Mutating a minibinder against a Holdemanella DUF3168 protein

The target is a DUF3168 domain-containing protein from Holdemanella, or possibly one domain of it.

Target sequence: MISESIYELLGQALDKKYDTYYLDQAPDDADCPYIQMYSIYDSPSQFKDCESGSFNLDVHVWHYRLDKRKEVANIMDDILRIAKQLKIEGHSVMCLCDGRRILVDNSTSTTYLHGVITLNFKYI

Starting binder: DPNEIEILVNAYLDSDGLYEYKILTEDDDLYKAKAKKADDEALAKVLSKFFSDVEVKAIDEYENSIQVDAVGKPN

In silico complex, binder last:
């Protein structure tokens, strides 16, 4: 599937520059910042004439230093830039940012910054 | 620019010797067209049917096809 190929290529590209983990695989003592690749939320378009489609992907950024909000934002900008540069043989691909937010996570004794960027991919 | 949208183009040479253009926008609009060529002039002419102020950002050329990233304003 094209969506899985894009997911894998994005993860590989991000891993070249950042500590990148999949789903719950980040260790409890992971150095920050790190990127967490999340599940694909796939709602493939049913364009009648081809393998065109669309899907969403959430990418998470974690940092445990509250004074690093700008760094988290810059990483999310970089994720989008890298995602927009992905090439898949036989398909044109577009990536849009459907949303991004940075939250403060106070659920433990350590306060974290938690960035979430939602990427929308379209392909023809 | 609030009216400018991202555009994907795929044009491939079909068995009849014509290029079939598929055009997808960030708003999920899909357009189709056919033309005899897939050079820069033909691409611009095809895109002008649906958009204005088109700026081509990238072209990847293959033996029998092109893949294009562009921006433009819907007509």
């Amino acid at each position: 599937m094209i969506s899985e190929s894009i997911y894998e290529l994005l993860g590989q590209a991000l891993d070249k520059k950042y500590d990148t983990y999949y789903l719950d695989q980040a260790p409890d003592d992971a150095d920050c910042p790190y990127i967490q690749m999340y599940s694909i939320y796939d709602s493939p378009s049913q364009f009648k004439d081809c393998e065109s489609g669309s899907f969403n992907l959430d990418v998470h950024v974690w940092h445990y230093r509250l004074d690093k909000r700008k760094e988290v934002a810059n990483i999310m900008d970089d994720i989008l830039r890298i995602a927009k540069q992905l090439k898949i043989e036989g398909h044109s691909v577009m990536c849009l940012c459907d949303g991004r937010r940075i939250l403060v996570d106070n659920s433990t004794s350590t306060t974290y910054l938690h960035g979430v960027i939602t990427l929308n991919f379209k392909y023809i | 620019d609030p009216n400018e949208i991202e555009i994907l183009v795929n044009a491939y040479l079909d068995s009849d010797g014509l290029y079939e253009y598929k055009i997808l926008t960030e708003d999920d609009d899909l357009y189709k067209a056919k033309a005899k060529k897939a050079d820069d002039e033909a691409l611009a002419k095809v895109l002008s049917k649906f958009f204005s102020d088109v700026e081509v950002k990238a072209i990847d050329e293959y033996e029998n096809s092109i893949q294009v990233d562009a921006v433009g304003k819907p007509n």

Every structure here, and every gain, loss or tie, is a computational estimate rather than a measurement.

The first variant, E6R/V9I/E26N, scored below the starting design, which remained the incumbent. Binder Glu6 had formed a salt bridge with target Lys84 and, like Glu26, rested against target Met94, while Val9 was peripheral. The model could not place the variant reliably. Arginine facing a lysine suggests repulsion, though the mutations were not separated.

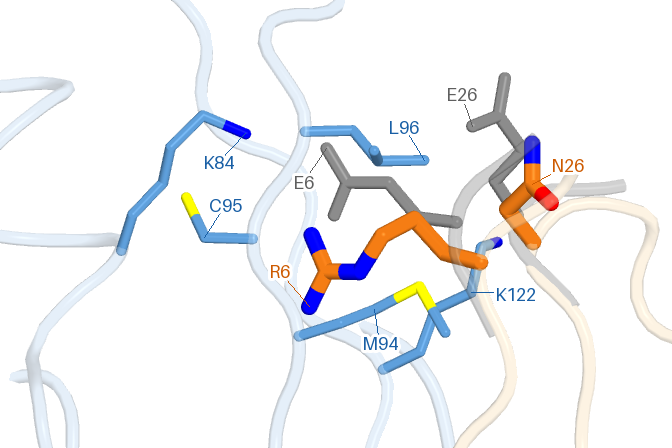
E6R and E26N near target Lys84, Met94 and Leu96, with old side chains gray, new ones orange and target residues blue. The close-ups each come from a single predicted structure, whose polar contacts are dashed; some don't hold up in repeat predictions, and the text doesn't count them.

K22I/A38N/D60E left the modelled interface about level and was not kept. Binder Ile22 traded a salt bridge with target Asp49 for contact with Cys50, Glu60 lost the bridge to target Lys87, and position 38 stayed uninvolved. New hydrogen bonds from binder Asn10 to target Ser92 and the Ile124 backbone may have compensated.

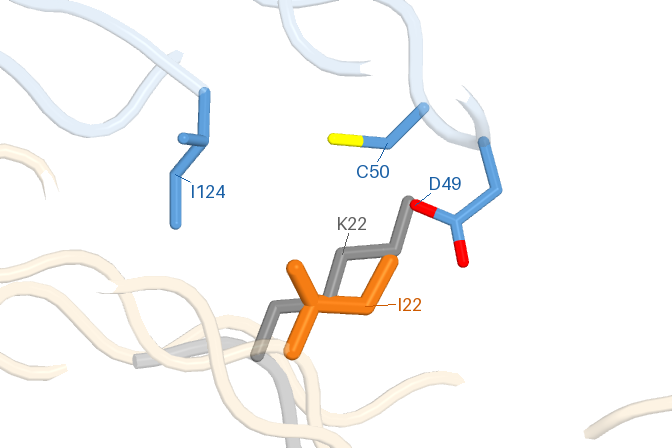
K22I beside target Asp49, Cys50 and Ile124.

T25E/V68N was computed to be unfavorable. Binder Thr25 and Val68 had only grazed the target, so their contacts do not explain why no dependable pose emerged. Both are β-branched residues in strands, and replacing them may have unsettled the binder's sheet.

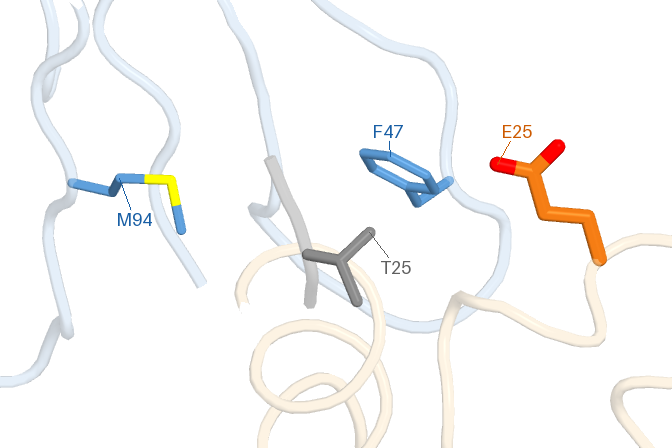
T25E, overlaid on the earlier pose, near target Phe47 and Met94.

With I7A/L8I/D28E, the modelled interface deteriorated and the binder's position became uncertain. Its Leu8 had nestled against target Ser92, Val93, Met94 and Ile124, its Asp28 had paired with target Lys122, and Ile7 was marginal. Even conservative swaps alter branching and reach, which may matter here.

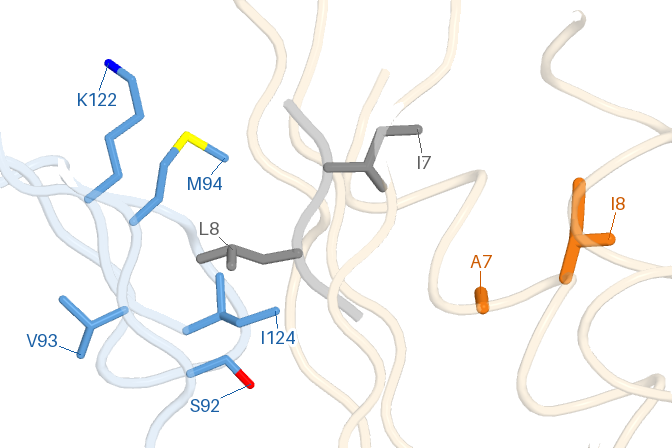
L8I and I7A, overlaid on the earlier pose, near target Ser92, Val93, Met94 and Ile124.

L8V/L24Y/D60Q was predicted to weaken binding, and gave no trustworthy pose. It shortened binder Leu8, put a bulky ring where Leu24 had met target Phe47 and Ile124, and removed the charge facing target Lys87. Any of these could have contributed.

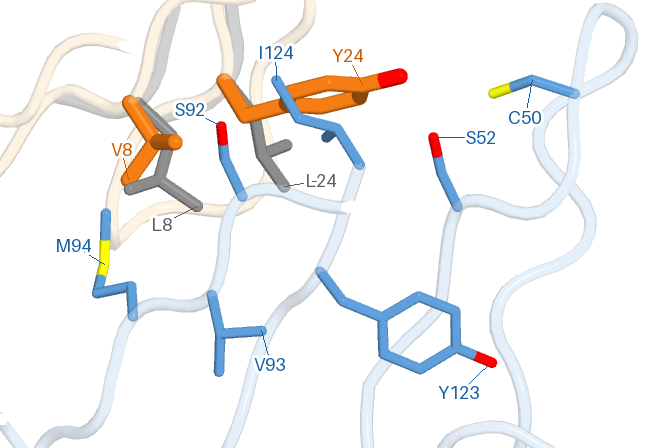
L24Y and L8V, overlaid on the earlier pose, near target Val93, Met94 and Ile124.

L24K/L30M was less likely to bind, by the model, which found no settled arrangement. Binder Leu30 had only brushed target Asp49. The likelier cause was the charge introduced at position 24, against the target's nonpolar Phe47 and Ile124.

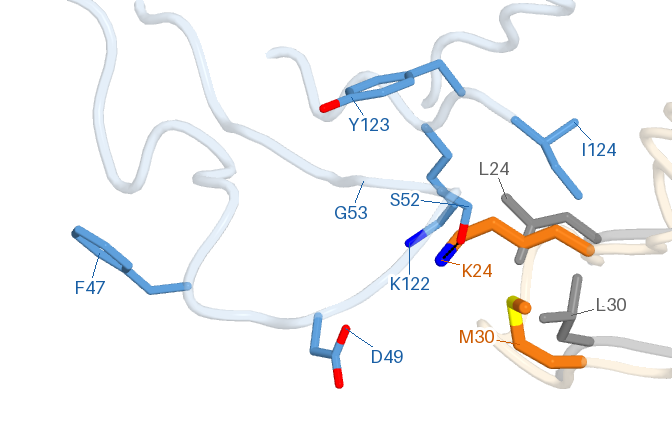
L24K and L30M near target Phe47, Asp49 and Ile124.

K22E/K32L scored below the incumbent. Binder Lys22 had bridged to target Asp49, with Lys32 at the fringe of the same residue. The variant could not be docked with confidence, plausibly because it replaced nearby positive charge with a repelling carboxylate.

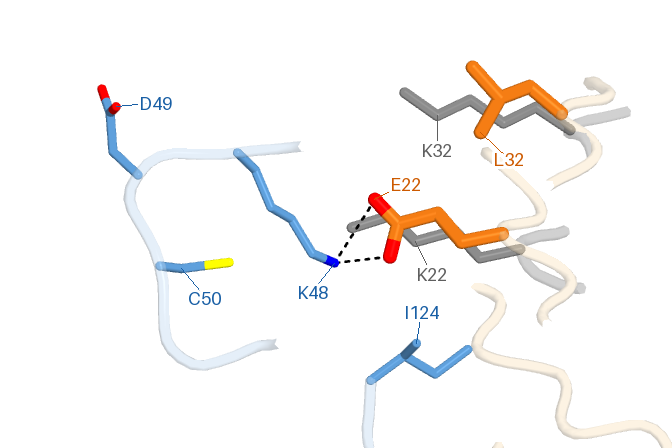
K22E and K32L near target Asp49 and Cys50.

With N10H/S65Y, the modelled interface improved greatly, and this variant became the incumbent. Binder Asn10 had lain against target Ile124; histidine kept that contact while also touching and hydrogen-bonding to Ser92. Binder Ser65 had made no lasting contact, whereas tyrosine lay against target Gly90 and His91 and hydrogen-bonded to their backbone. Both rings combine a flat surface with polar groups, which probably suits this strand and loop, though their shares of the gain are unknown. Binder Lys22, Leu24 and Gln67 also gained contacts.

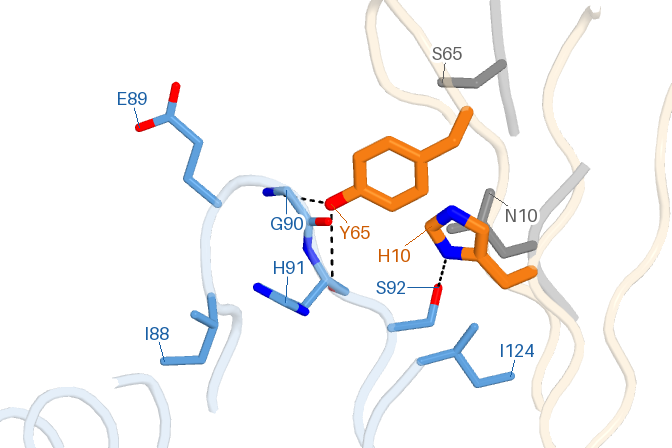
N10H and S65Y beside target Gly90, His91, Ser92 and Ile124.

H10A/D28G/Y65F was computed to be strongly unfavorable. It removed the binder's imidazole at target Ser92, its carboxylate at Lys122 and its hydroxyl at the Gly90 loop. No reliable pose remained, suggesting that these polar groups together helped position the binder.

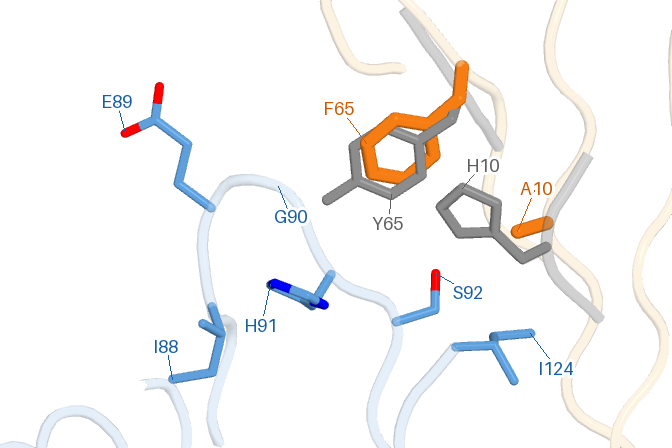
Y65F and H10A near target Gly90, His91 and Ser92.

V9N/D28F/D60W fell far below the incumbent, with its placement unresolved. Binder Val9 was marginal, but Asp28 and Asp60 had paired with target Lys122 and Lys87. Large aromatics cannot replace those salt bridges and may have crowded the interface.

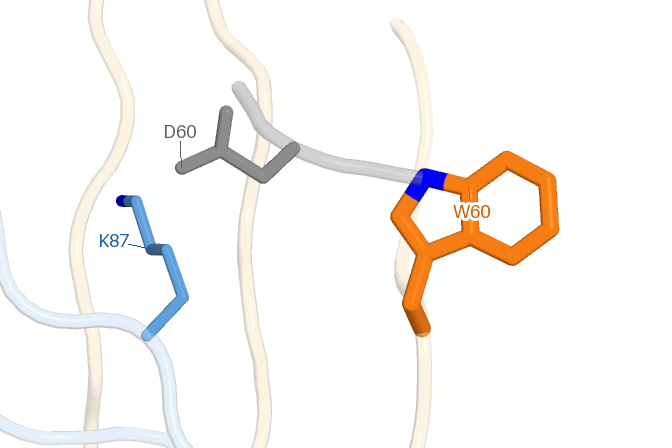
D60W, overlaid on the earlier pose, beside target Lys87.

T25D/L30K was predicted to weaken binding sharply and yielded no convincing pose. Binder Leu30 now lay against target Phe47, a poor partner for a charge if buried. Thr25 only skimmed target Met94 and Lys122, but aspartate is a weak strand former and may have disturbed the fold.

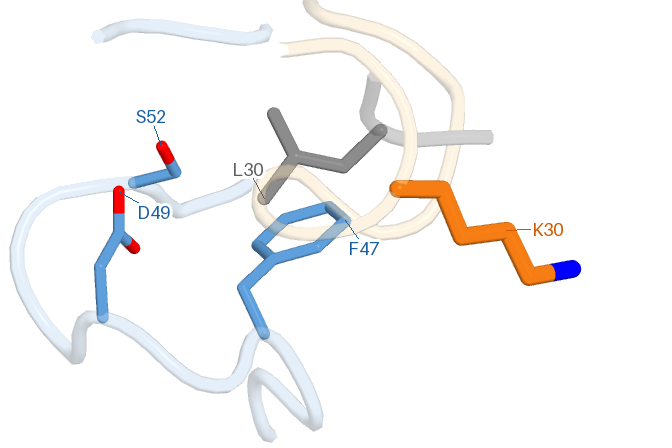
L30K, overlaid on the earlier pose, near target Phe47 and Asp49.

L24I/Y62P scored about the same as the incumbent and was not adopted. Binder Ile24 kept leucine's contacts with target Phe47, Lys122 and Ile124, so a similarly sized aliphatic residue seemed acceptable. Binder position 62 lost a faint contact with target Lys87, and Leu30 slipped off target Phe47, at little apparent cost.

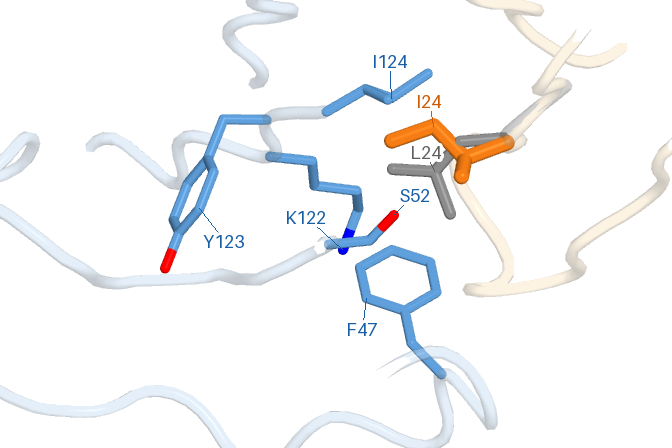
L24I among target Phe47, Lys122 and Ile124.

K36E/Q67T/D69L was computed to be favorable and became the incumbent. Binder Thr67 stayed against target Ser92 and hydrogen-bonded to it, replacing glutamine's bond to the Val93 backbone. Binder Asp69, by then only grazing target Lys87 and Val93, became a leucine resting on Met94, which binder Glu6 vacated. Giving methionine a nonpolar partner plausibly helped. Position 36 stayed clear of the target.

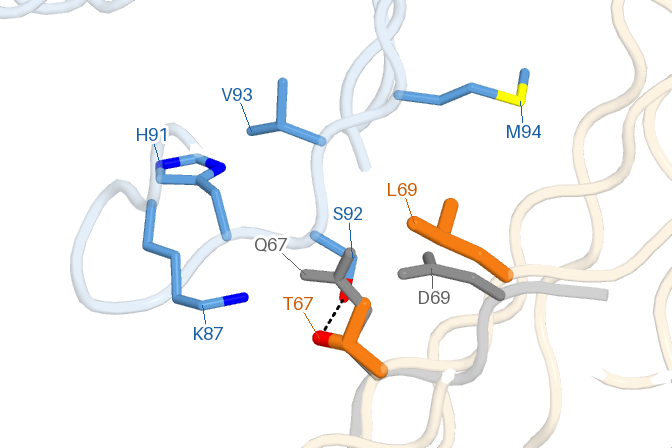
Q67T and D69L near target Ser92, Val93 and Met94.

The modelled interface deteriorated badly with E6S/L24V/L69V. Binder Ser6 touched target Met94 but lost the Lys84 salt bridge. Val24 reached only target Ile124, abandoning Phe47 and Lys122, and Val69 shifted from target Met94 to Ser92. Binder His10 also left target Ser92. The shorter side chains apparently lacked the reach, despite new contacts from binder Glu26 and Tyr62.

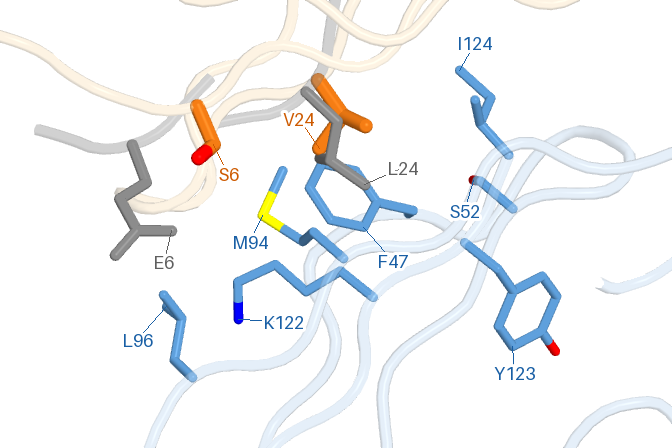
L24V and E6S near target Phe47, Met94, Lys122 and Ile124.

E6D/L8R was much less likely to bind, by the model. Binder Asp6 kept its charge but no longer reached target Lys84. Arg8 hydrogen-bonded to the target's Val93 backbone and still touched Met94, yet lost leucine's contacts with Ser92, Tyr123 and Ile124. Binder His10 and Thr67 both lost their bonds to target Ser92, and new hydrogen bonds elsewhere apparently could not compensate.

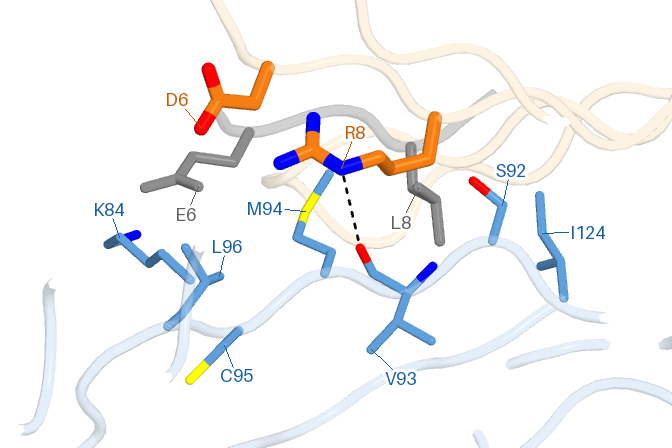
L8R and E6D near target Lys84, Val93, Met94 and Ile124.

E6R/K22F/K32F scored far below the incumbent and had no credible pose. Binder Lys32 had been free of the target, but Glu6 had paired with target Lys84, and Lys22 with Asp49 and Glu51. Reversing one charge and erasing the other probably spoiled the electrostatic match.

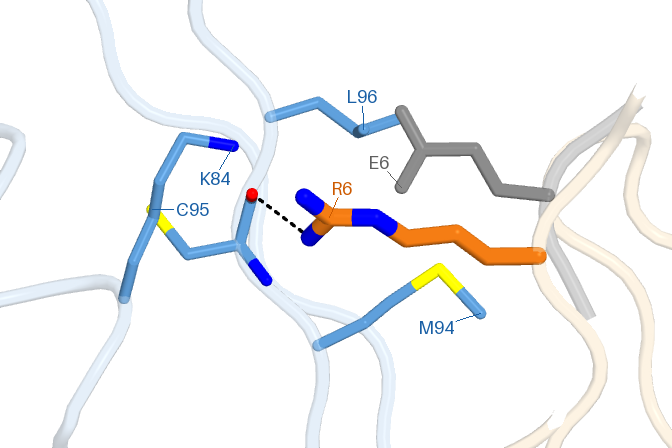
E6R near target Lys84, Met94 and Leu96.

H10T/L24I/D28G was predicted to weaken binding greatly, leaving the pose undetermined. Since isoleucine at 24 had been tolerated, suspicion falls on losing the binder's His10 ring at target Ser92 and Ile124, or its Asp28 at target Phe47 and Lys122.

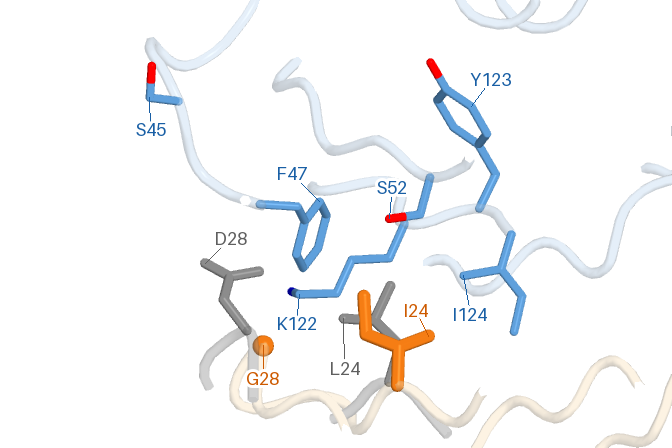
L24I and D28G near target Phe47, Lys122 and Ile124.

L8I/D60S/L69I was computed to be highly unfavorable. Binder Ile8 kept all of leucine's partners, and Ser60 swapped the salt bridge with target Lys87 for a hydrogen bond. Ile69, however, left target Met94 and only grazed Val93, while binder His10 moved from target Ser92 to the Gly90 backbone. Isoleucine's branching may have shifted how the strands met.

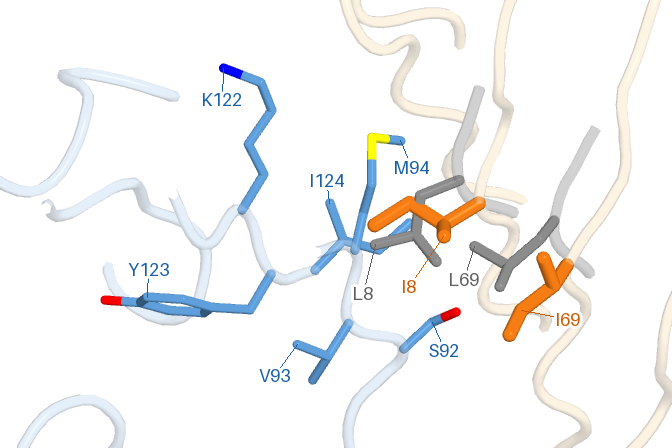
L8I and L69I near target Ser92, Val93, Met94 and Ile124.

The best design overall carried N10H/K36E/S65Y/Q67T/D69L. It scored far above the start, with a confidently predicted interface.

Final binder: DPNEIEILVHAYLDSDGLYEYKILTEDDDLYKAKAEKADDEALAKVLSKFFSDVEVKAIDEYENYITVLAVGKPN

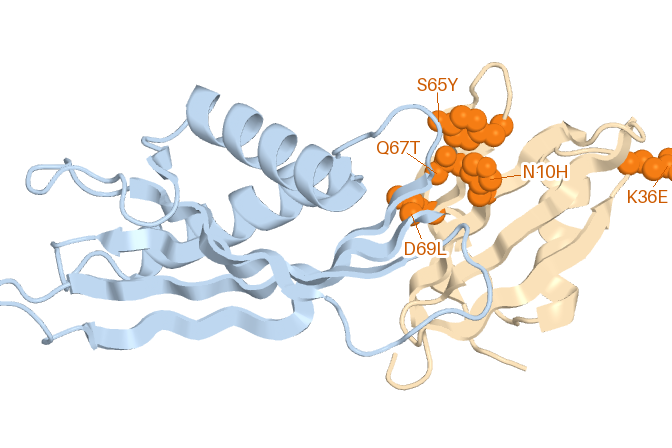
The final complex, with the target pale blue, the binder pale orange and side chains that differ from the start as orange spheres.

Against this target, the predictions favor a nonpolar center: binder Leu8 against the target's Ser92 to Met94 strand, Tyr123 and Ile124; leucine or isoleucine at 24 against target Phe47, Lys122 and Ile124; and Leu69 against target Met94. Beside it they favor side chains that both pack and hydrogen-bond, with binder His10 and Thr67 at target Ser92, and Tyr65 at the target's Gly90 backbone.

Around the edge, they favor complementary charges: binder Glu6 for target Lys84, Asp28 for Lys122, Lys22 for Asp49 and Glu51, and Asp60 for Lys87, although the bridges from 22 and 60 were once lost without a net penalty. They disfavor reversing the charges at 6 and 22, charging or shortening the central leucines, β-branching at 8 or 69, and acids at 25. Since every variant combined mutations, these preferences remain inferences about individual positions.